# Side-chain swaps in a nanobody against ribosomal protein bL21

The target is large ribosomal subunit protein bL21.

Target sequence: MYAVIKTGGQQFKVKQGTILKIEKLEIEPGKKVTFKEVLIVSDGDDIQVGTPFVSKVTVEAKIISQGKGKKVHILKFRRRKHSMKQQGHRQLLTEIEIVKINA

Starting nanobody, numbered sequentially rather than by an antibody scheme: EVQLVESGGGLVQPGGSLTLSCAASGFTVSDNNMAWYRQAPGKKRELVAGISFSGSTKYMDSVKGRFTISRDNAKNSVYLQMNSLRAEDTAVYYCATFKIGSDDYFSENYADLWGQGTLVTVSS

Predicted complex (target, then binder):
Amino acid sequence: MYAVIKTGGQQFKVKQGTILKIEKLEIEPGKKVTFKEVLIVSDGDDIQVGTPFVSKVTVEAKIISQGKGKKVHILKFRRRKHSMKQQGHRQLLTEIEIVKINA
Amino acid sequence: EVQLVESGGGLVQPGGSLTLSCAASGFTVSDNNMAWYRQAPGKKRELVAGISFSGSTKYMDSVKGRFTISRDNAKNSVYLQMNSLRAEDTAVYYCATFKIGSDDYFSENYADLWGQGTLVTVSS
Repeated sequence: MYAVIKTGGQQFKVKQGTILKIEKLEIEPGKKVTFKEVLIVSDGDDIQVGTPFVSKVTVEAKIISQGKGKKVHILKFRRRKHSMKQQGHRQLLTEIEIVKINA
Repeated sequence: EVQLVESGGGLVQPGGSLTLSCAASGFTVSDNNMAWYRQAPGKKRELVAGISFSGSTKYMDSVKGRFTISRDNAKNSVYLQMNSLRAEDTAVYYCATFKIGSDDYFSENYADLWGQGTLVTVSS
């Protein structure tokens, strides 16, 4: 069984036990969070696709850590001379573990 | 249809009391984080009080001890009891629900649906 959740403007394919980093949620490590924006849930060959979200399906996760992501470089192509302007910033991230998919 | 409808706003004297109501339709309030926000003219919208799906509550510092958030699951409604009202409490009050469930996370960035708002004016 897997689900596709939407959080922080991004989509993530997850199953029980998946560990991933998402856009910061200001919730202490060890606490739980429930995601209600579920785009897809699949159980074997049975797939439910939301319009836009699958009704009565949620994904529970546990907050593992709060941290800084790797410094990311935003590359901008300058039109007049194949020059690239490199901009550095650090995305704040929250590491979570998927505990349960409630389908 | 999914919606939130606020009521109970009005004009009240300093020191007075009001009860705001938020009736939900199309979803169950007890399954969701719910909150009251307010916005005074020229100010940013700010969290006033929240109640989580599990029943945990959170209040902004300036309203602690004066305001109480509650819910009635049988009526599918959330309430804000406002006591000892002050001029600085004058604002449009909005009910909101959220895209995630958590005991103490009510960030506007995860707001899903807002009511139309109800005006509270505290004036002599």

All structures here are computed, so every effect on binding is a prediction and not a measurement.

## CDR3 along target residues L25 to K36

Step 1. After G101Q+S102D, the binder is predicted to lose affinity relative to the starting design, which serves as the template. In the binder's CDR3 loop, G101 forms a backbone-to-backbone hydrogen bond with target T34, while S102 grazes target I27 and K32. The variant cannot be placed reliably on the target, so neither swap can be singled out.

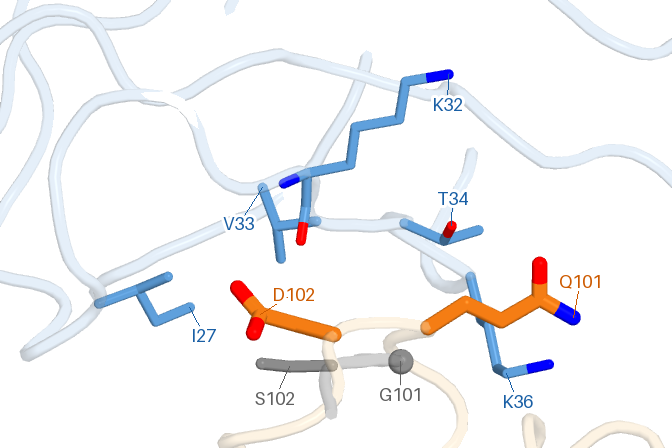
G101Q+S102D overlaid on the template's pose, with old side chains in gray, new ones in orange and target residues, including I27, K32 and T34, in blue. Only one of the repeated predictions is pictured each time, with dashes for its possible hydrogen bonds; the text counts only contacts that most of the models share.

Step 2. With S102D+Y105A applied, predicted binding is reduced. The ring of binder Y105 lies against target L25, E26 and I27. Alanine offers much less surface, which may be why no dependable complex emerges, though the aspartate could also contribute.

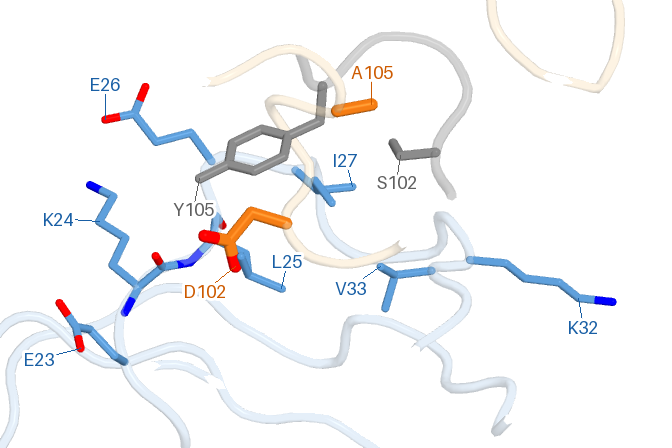
S102D+Y105A on the template's pose, near target L25, E26, I27 and K32.

Step 3. Note on F98P+G101L: modeled binding goes down. Binder F98 only brushes target K36, and G101 pairs with the backbone of target T34. Proline removes a backbone NH and restricts the chain, so it may distort the loop, but the variant's position is too uncertain to separate the swaps.

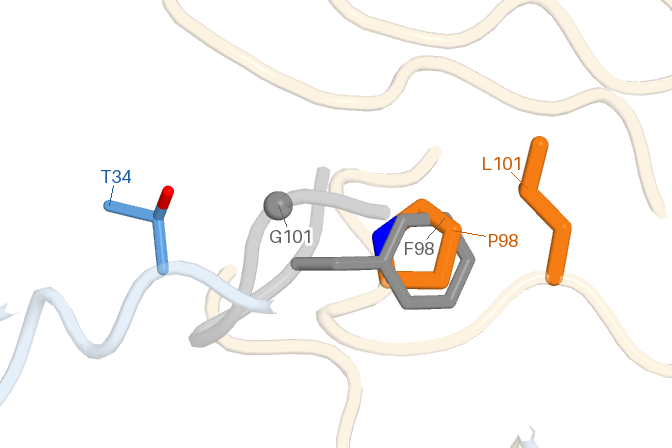
F98P+G101L on the template's pose, beside target T34.

Step 4. Predicted affinity after I100L+Y110N: reduced. Binder I100 rests on target V33 and F35, while Y110 covers target L25 and hydrogen-bonds to target T7 and the G8 backbone. The variant has no clear placement. Leucine's different branching or asparagine's shorter reach could each loosen the fit.

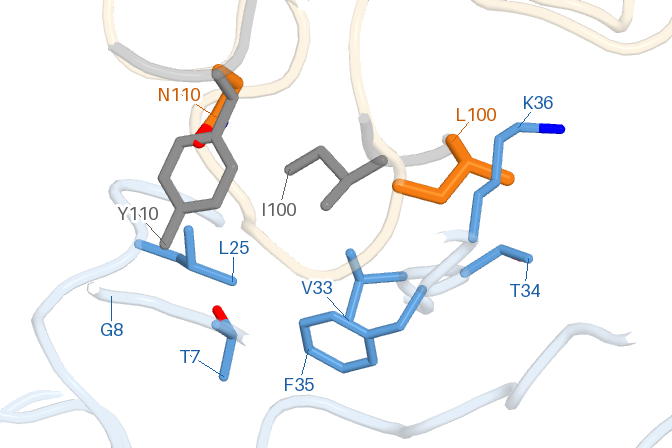
I100L+Y110N on the template's pose, with target T7, G8, L25, V33 and F35.

Step 5. When I100T+Y105F is introduced into the template, computed binding declines. Threonine brings a hydroxyl to a position facing the nonpolar target V33 and F35, and phenylalanine removes one from the ring lying on target L25 to I27. The first looks more costly, but no trustworthy pose confirms that.

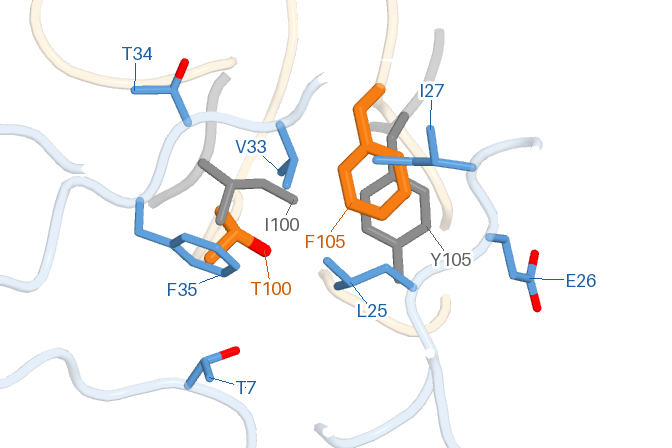
I100T+Y105F with target L25, I27, V33 and F35.

Step 6. After Y105V+A111V, the binder is expected to gain affinity, and this variant becomes the template. Binder V105 holds on to target I27 but gives up the tyrosine's contacts with target L25 and E26, and binder I100 loses target F35. Neither alanine nor valine at binder position 111 touches the target consistently. The contacts do not explain the gain, which belongs to the pair.

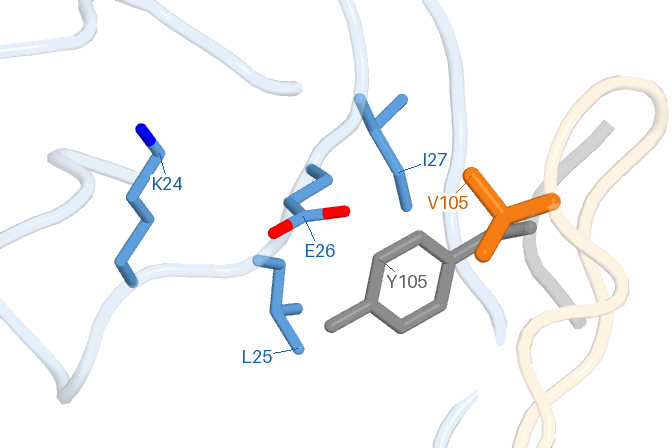
Y105V beside target K24, L25, E26 and I27.

## Charges and packing around the target strand K31 to F35

Step 7. With K99E+Y110E applied, predicted binding is sharply reduced. In the template, binder K99 lies against target E37 and Y110 against target L25. The variant finds no convincing placement. A glutamate at 99 would plausibly repel target E37, although this step does not isolate it.

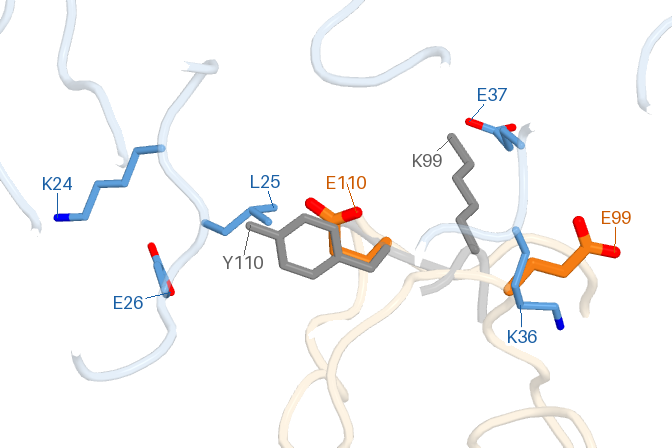
K99E+Y110E on the template's pose, near target L25, K36 and E37.

Step 8. Note on F53L+S102E: computed binding goes down steeply. Binder F53, in CDR2, just reaches target T34, and S102 skims target I27 and K32. Such light contacts do not account for so large a loss, and the variant's binding mode is unresolved.

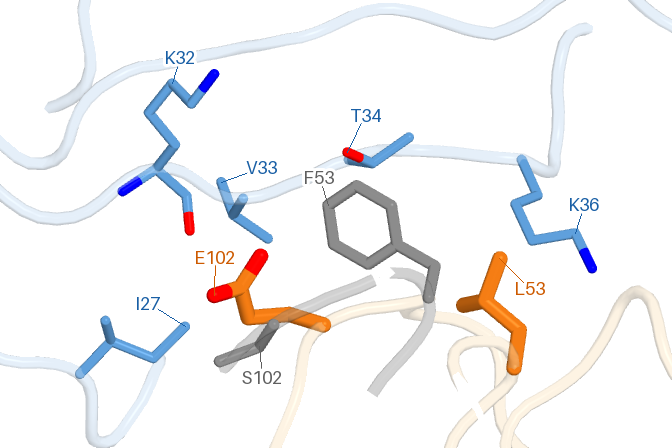
F53L+S102E with target I27, K32 and T34.

Step 9. Expected affinity after I100V+V105D: greatly reduced. Binder I100 sits on target V33, and V105 on target I27. One swap shortens a hydrophobic side chain and the other puts a charge where a nonpolar contact was. Either might explain why the model no longer settles on a pose.

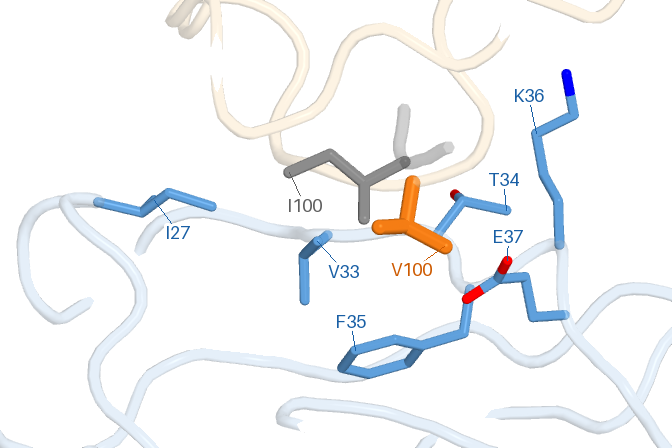
I100V on the template's pose, with target I27, V33 and F35.

Step 10. When G101S+Y110H enters the template, modeled binding declines. Serine could in principle keep the glycine's backbone bond to target T34, while histidine offers target L25 a smaller, more polar ring than tyrosine does. The new contacts cannot be read with any assurance.

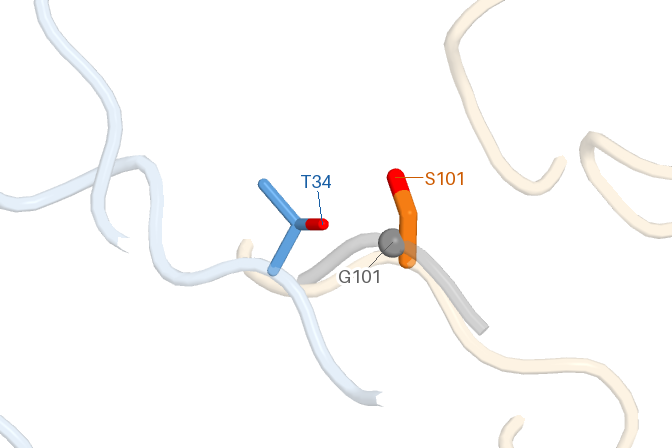
G101S next to target T34.

Step 11. After G101L, the binder shows a large predicted gain in affinity, and the swap joins the template. L101 keeps the backbone bond to target T34 and adds side-chain packing on target T34 and K36. Binder I100 also regains target F35.

Threonine's methyl group and lysine's carbon chain offer nonpolar surface even though both residues are polar, and leucine probably covers what glycine leaves bare. The same swap is part of the predicted loss in step 3, which suggests that F98P, or the earlier template, is responsible there.

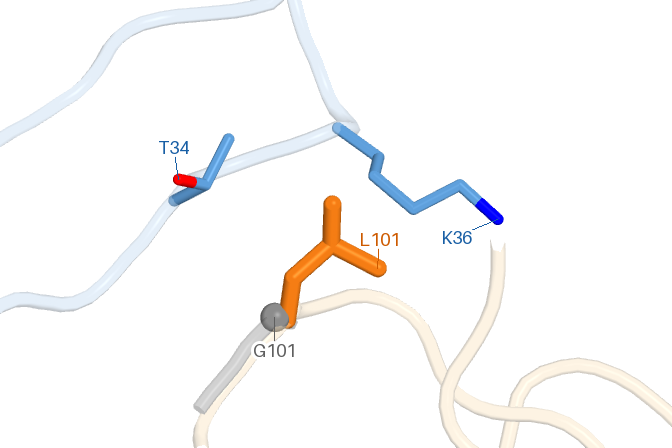
G101L with target T34 and K36.

## The target loop at K36 and E37

Step 12. With N32K+L101S applied, binding is predicted to fall heavily. Binder N32, in CDR1, hydrogen-bonds to target K36, the same lysine that L101 leans on. A lysine at 32 could repel it, and serine is probably too small to replace leucine's packing. No reliable complex is found.

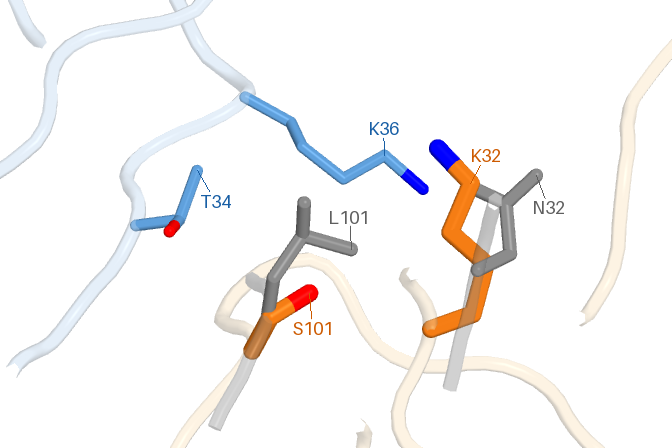
N32K+L101S with target T34 and K36.

Step 13. Note on K99Q: predicted binding drops a long way. Binder K99 pairs backbone to backbone with target K36 and lies against target E37. Glutamine has the same backbone groups, yet this swap alone leaves the pose undetermined. The side chain therefore seems essential, perhaps for its length or for its positive charge near the acid.

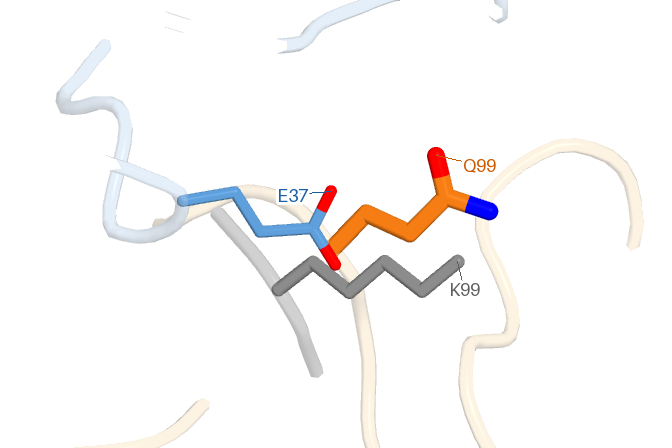
K99Q beside target E37.

Step 14. Computed affinity after K99E: much reduced. The swap puts a negative charge at the position facing target E37, and the binder again lacks a credible placement. Repulsion may contribute, but neutral glutamine also does badly, so losing the lysine is the simpler explanation. This swap could be enough to account for step 7.

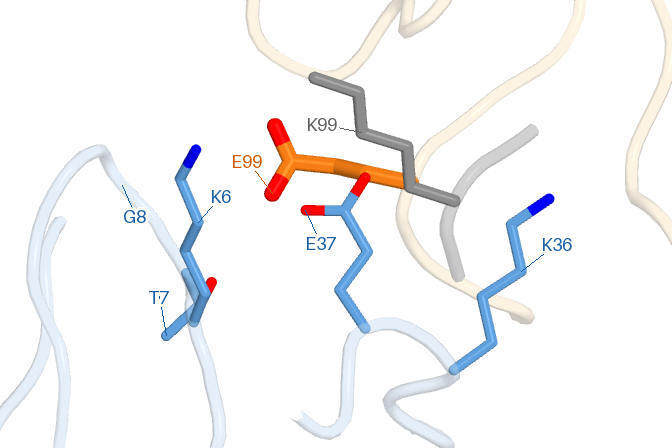
K99E with target K6, T7, G8, K36 and E37.

Step 15. When I100W+L101S is introduced, modeled binding declines severely. Binder I100 meets target V33 and F35 while L101 meets target T34 and K36, so together they grip alternating side chains along the strand. Tryptophan may be too bulky for one side and serine too small for the other, though the variant's geometry is uncertain.

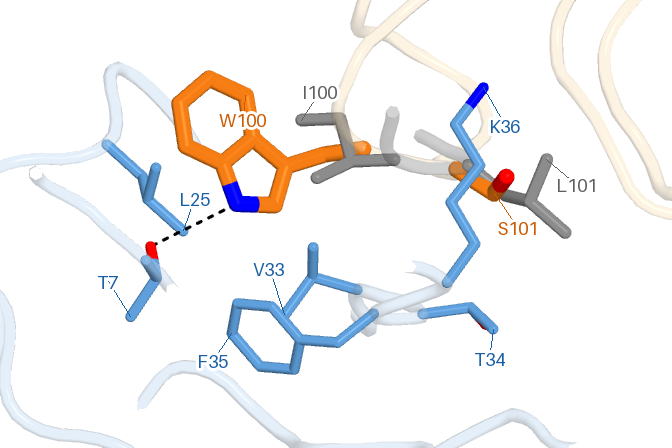
I100W+L101S with target V33, T34, F35 and K36.

## Target L25 and E26, and the contacts around K36

Step 16. After F53Y+Y110E, the binder is predicted to gain affinity, and both swaps pass into the template. Binder position 53 has no lasting target contact before or after, and E110 lies on target L25 as the tyrosine did. An aromatic ring at 110 thus appears dispensable here. The contacts show neither why the pair helps nor which swap matters.

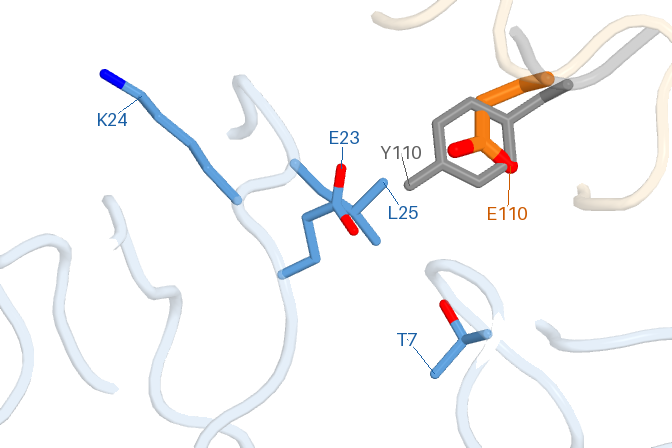
Y110E with target T7, E23, K24 and L25.

Step 17. With N32D+K99D applied, expected binding is strongly reduced. An aspartate might seem a good replacement for binder N32 opposite target K36, but the other swap removes the lysine beside target E37. As with every replacement of binder K99, no well-defined pose results, so the effect of N32D itself stays unknown.

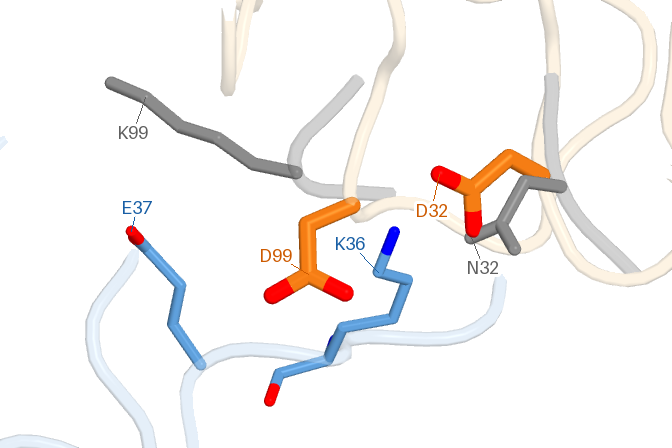
N32D+K99D on the template's pose, near target K36 and E37.

Step 18. Note on L101I: computed binding goes down. Isoleucine preserves the backbone bond to target T34 and the packing on target T34 and K36, but binder V105 loses a contact that it makes with target E26 in this template. Branching closer to the backbone may shift the loop enough to be felt a few residues away.

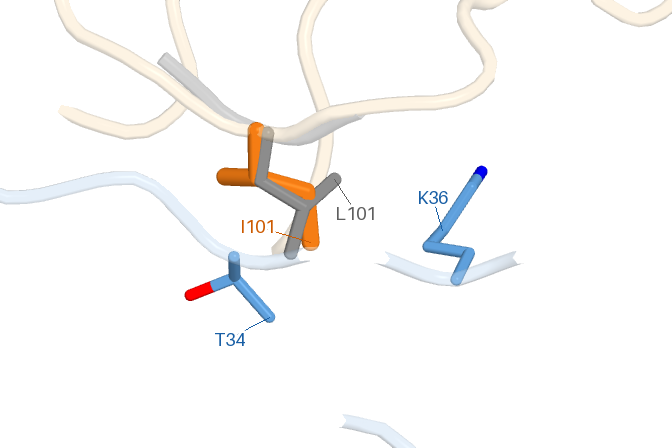
L101I with target T34 and K36.

Step 19. Predicted affinity after F98Y+E110M: reduced. Binder Y98 retains the phenylalanine's backbone hydrogen bond to target K36, and M110 still rests on target L25. Binder V105 again parts from target E26, which may contribute, but the loss cannot be assigned to either swap.

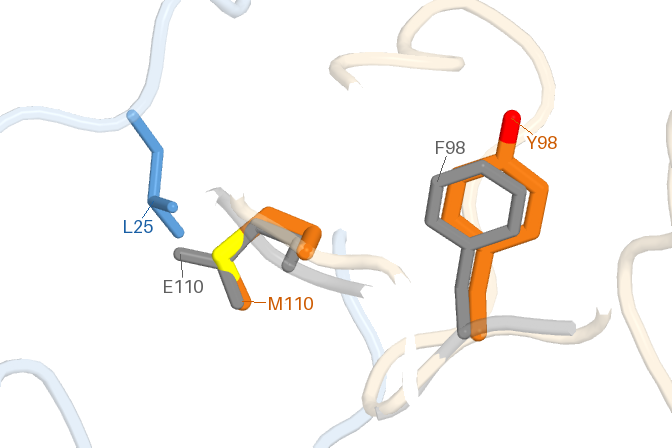
F98Y+E110M with target L25.

## The whole interface

The best design is the template from step 16, carrying F53Y+G101L+Y105V+Y110E+A111V. It is predicted to bind far better than the start, and its interface is modeled with confidence.

Final sequence: EVQLVESGGGLVQPGGSLTLSCAASGFTVSDNNMAWYRQAPGKKRELVAGISYSGSTKYMDSVKGRFTISRDNAKNSVYLQMNSLRAEDTAVYYCATFKILSDDVFSENEVDLWGQGTLVTVSS

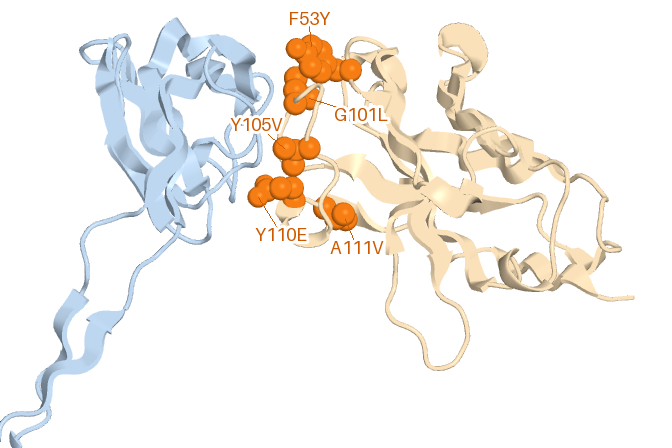
The whole final complex, with the target in pale blue, the binder in pale orange and side chains that differ from the start as orange spheres.

The predictions favor a CDR3 that hydrogen-bonds to the backbone of target T34 and K36, with binder positions 99 to 101 carrying the interface. They favor lysine at 99 beside target E37, isoleucine at 100 on target V33 and F35, and leucine at 101 across target T34 and K36. Single swaps support the choices at 99 and 101, whereas position 100 is only ever changed alongside another.

Around this core, binder N32 and the backbone of F98 hydrogen-bond to target K36, and binder D104 forms a salt bridge with target K31. A compact nonpolar V105 covers target E26 and I27, and E110 lies on target L25. These two arrive with V111 and Y53 respectively, so their predicted benefits are shared. Binder D112 sits close to the like-charged target E37, a possible liability that remains untested.

Above all, the predictions disfavor trading binder K99 for a neutral or acidic residue, and they prefer leucine to glycine or isoleucine at 101. On the weaker evidence of paired swaps, they also argue against lysine at binder position 32, proline at 98, a reshaped side chain at 100, serine at 101 and acids at 102 or 105.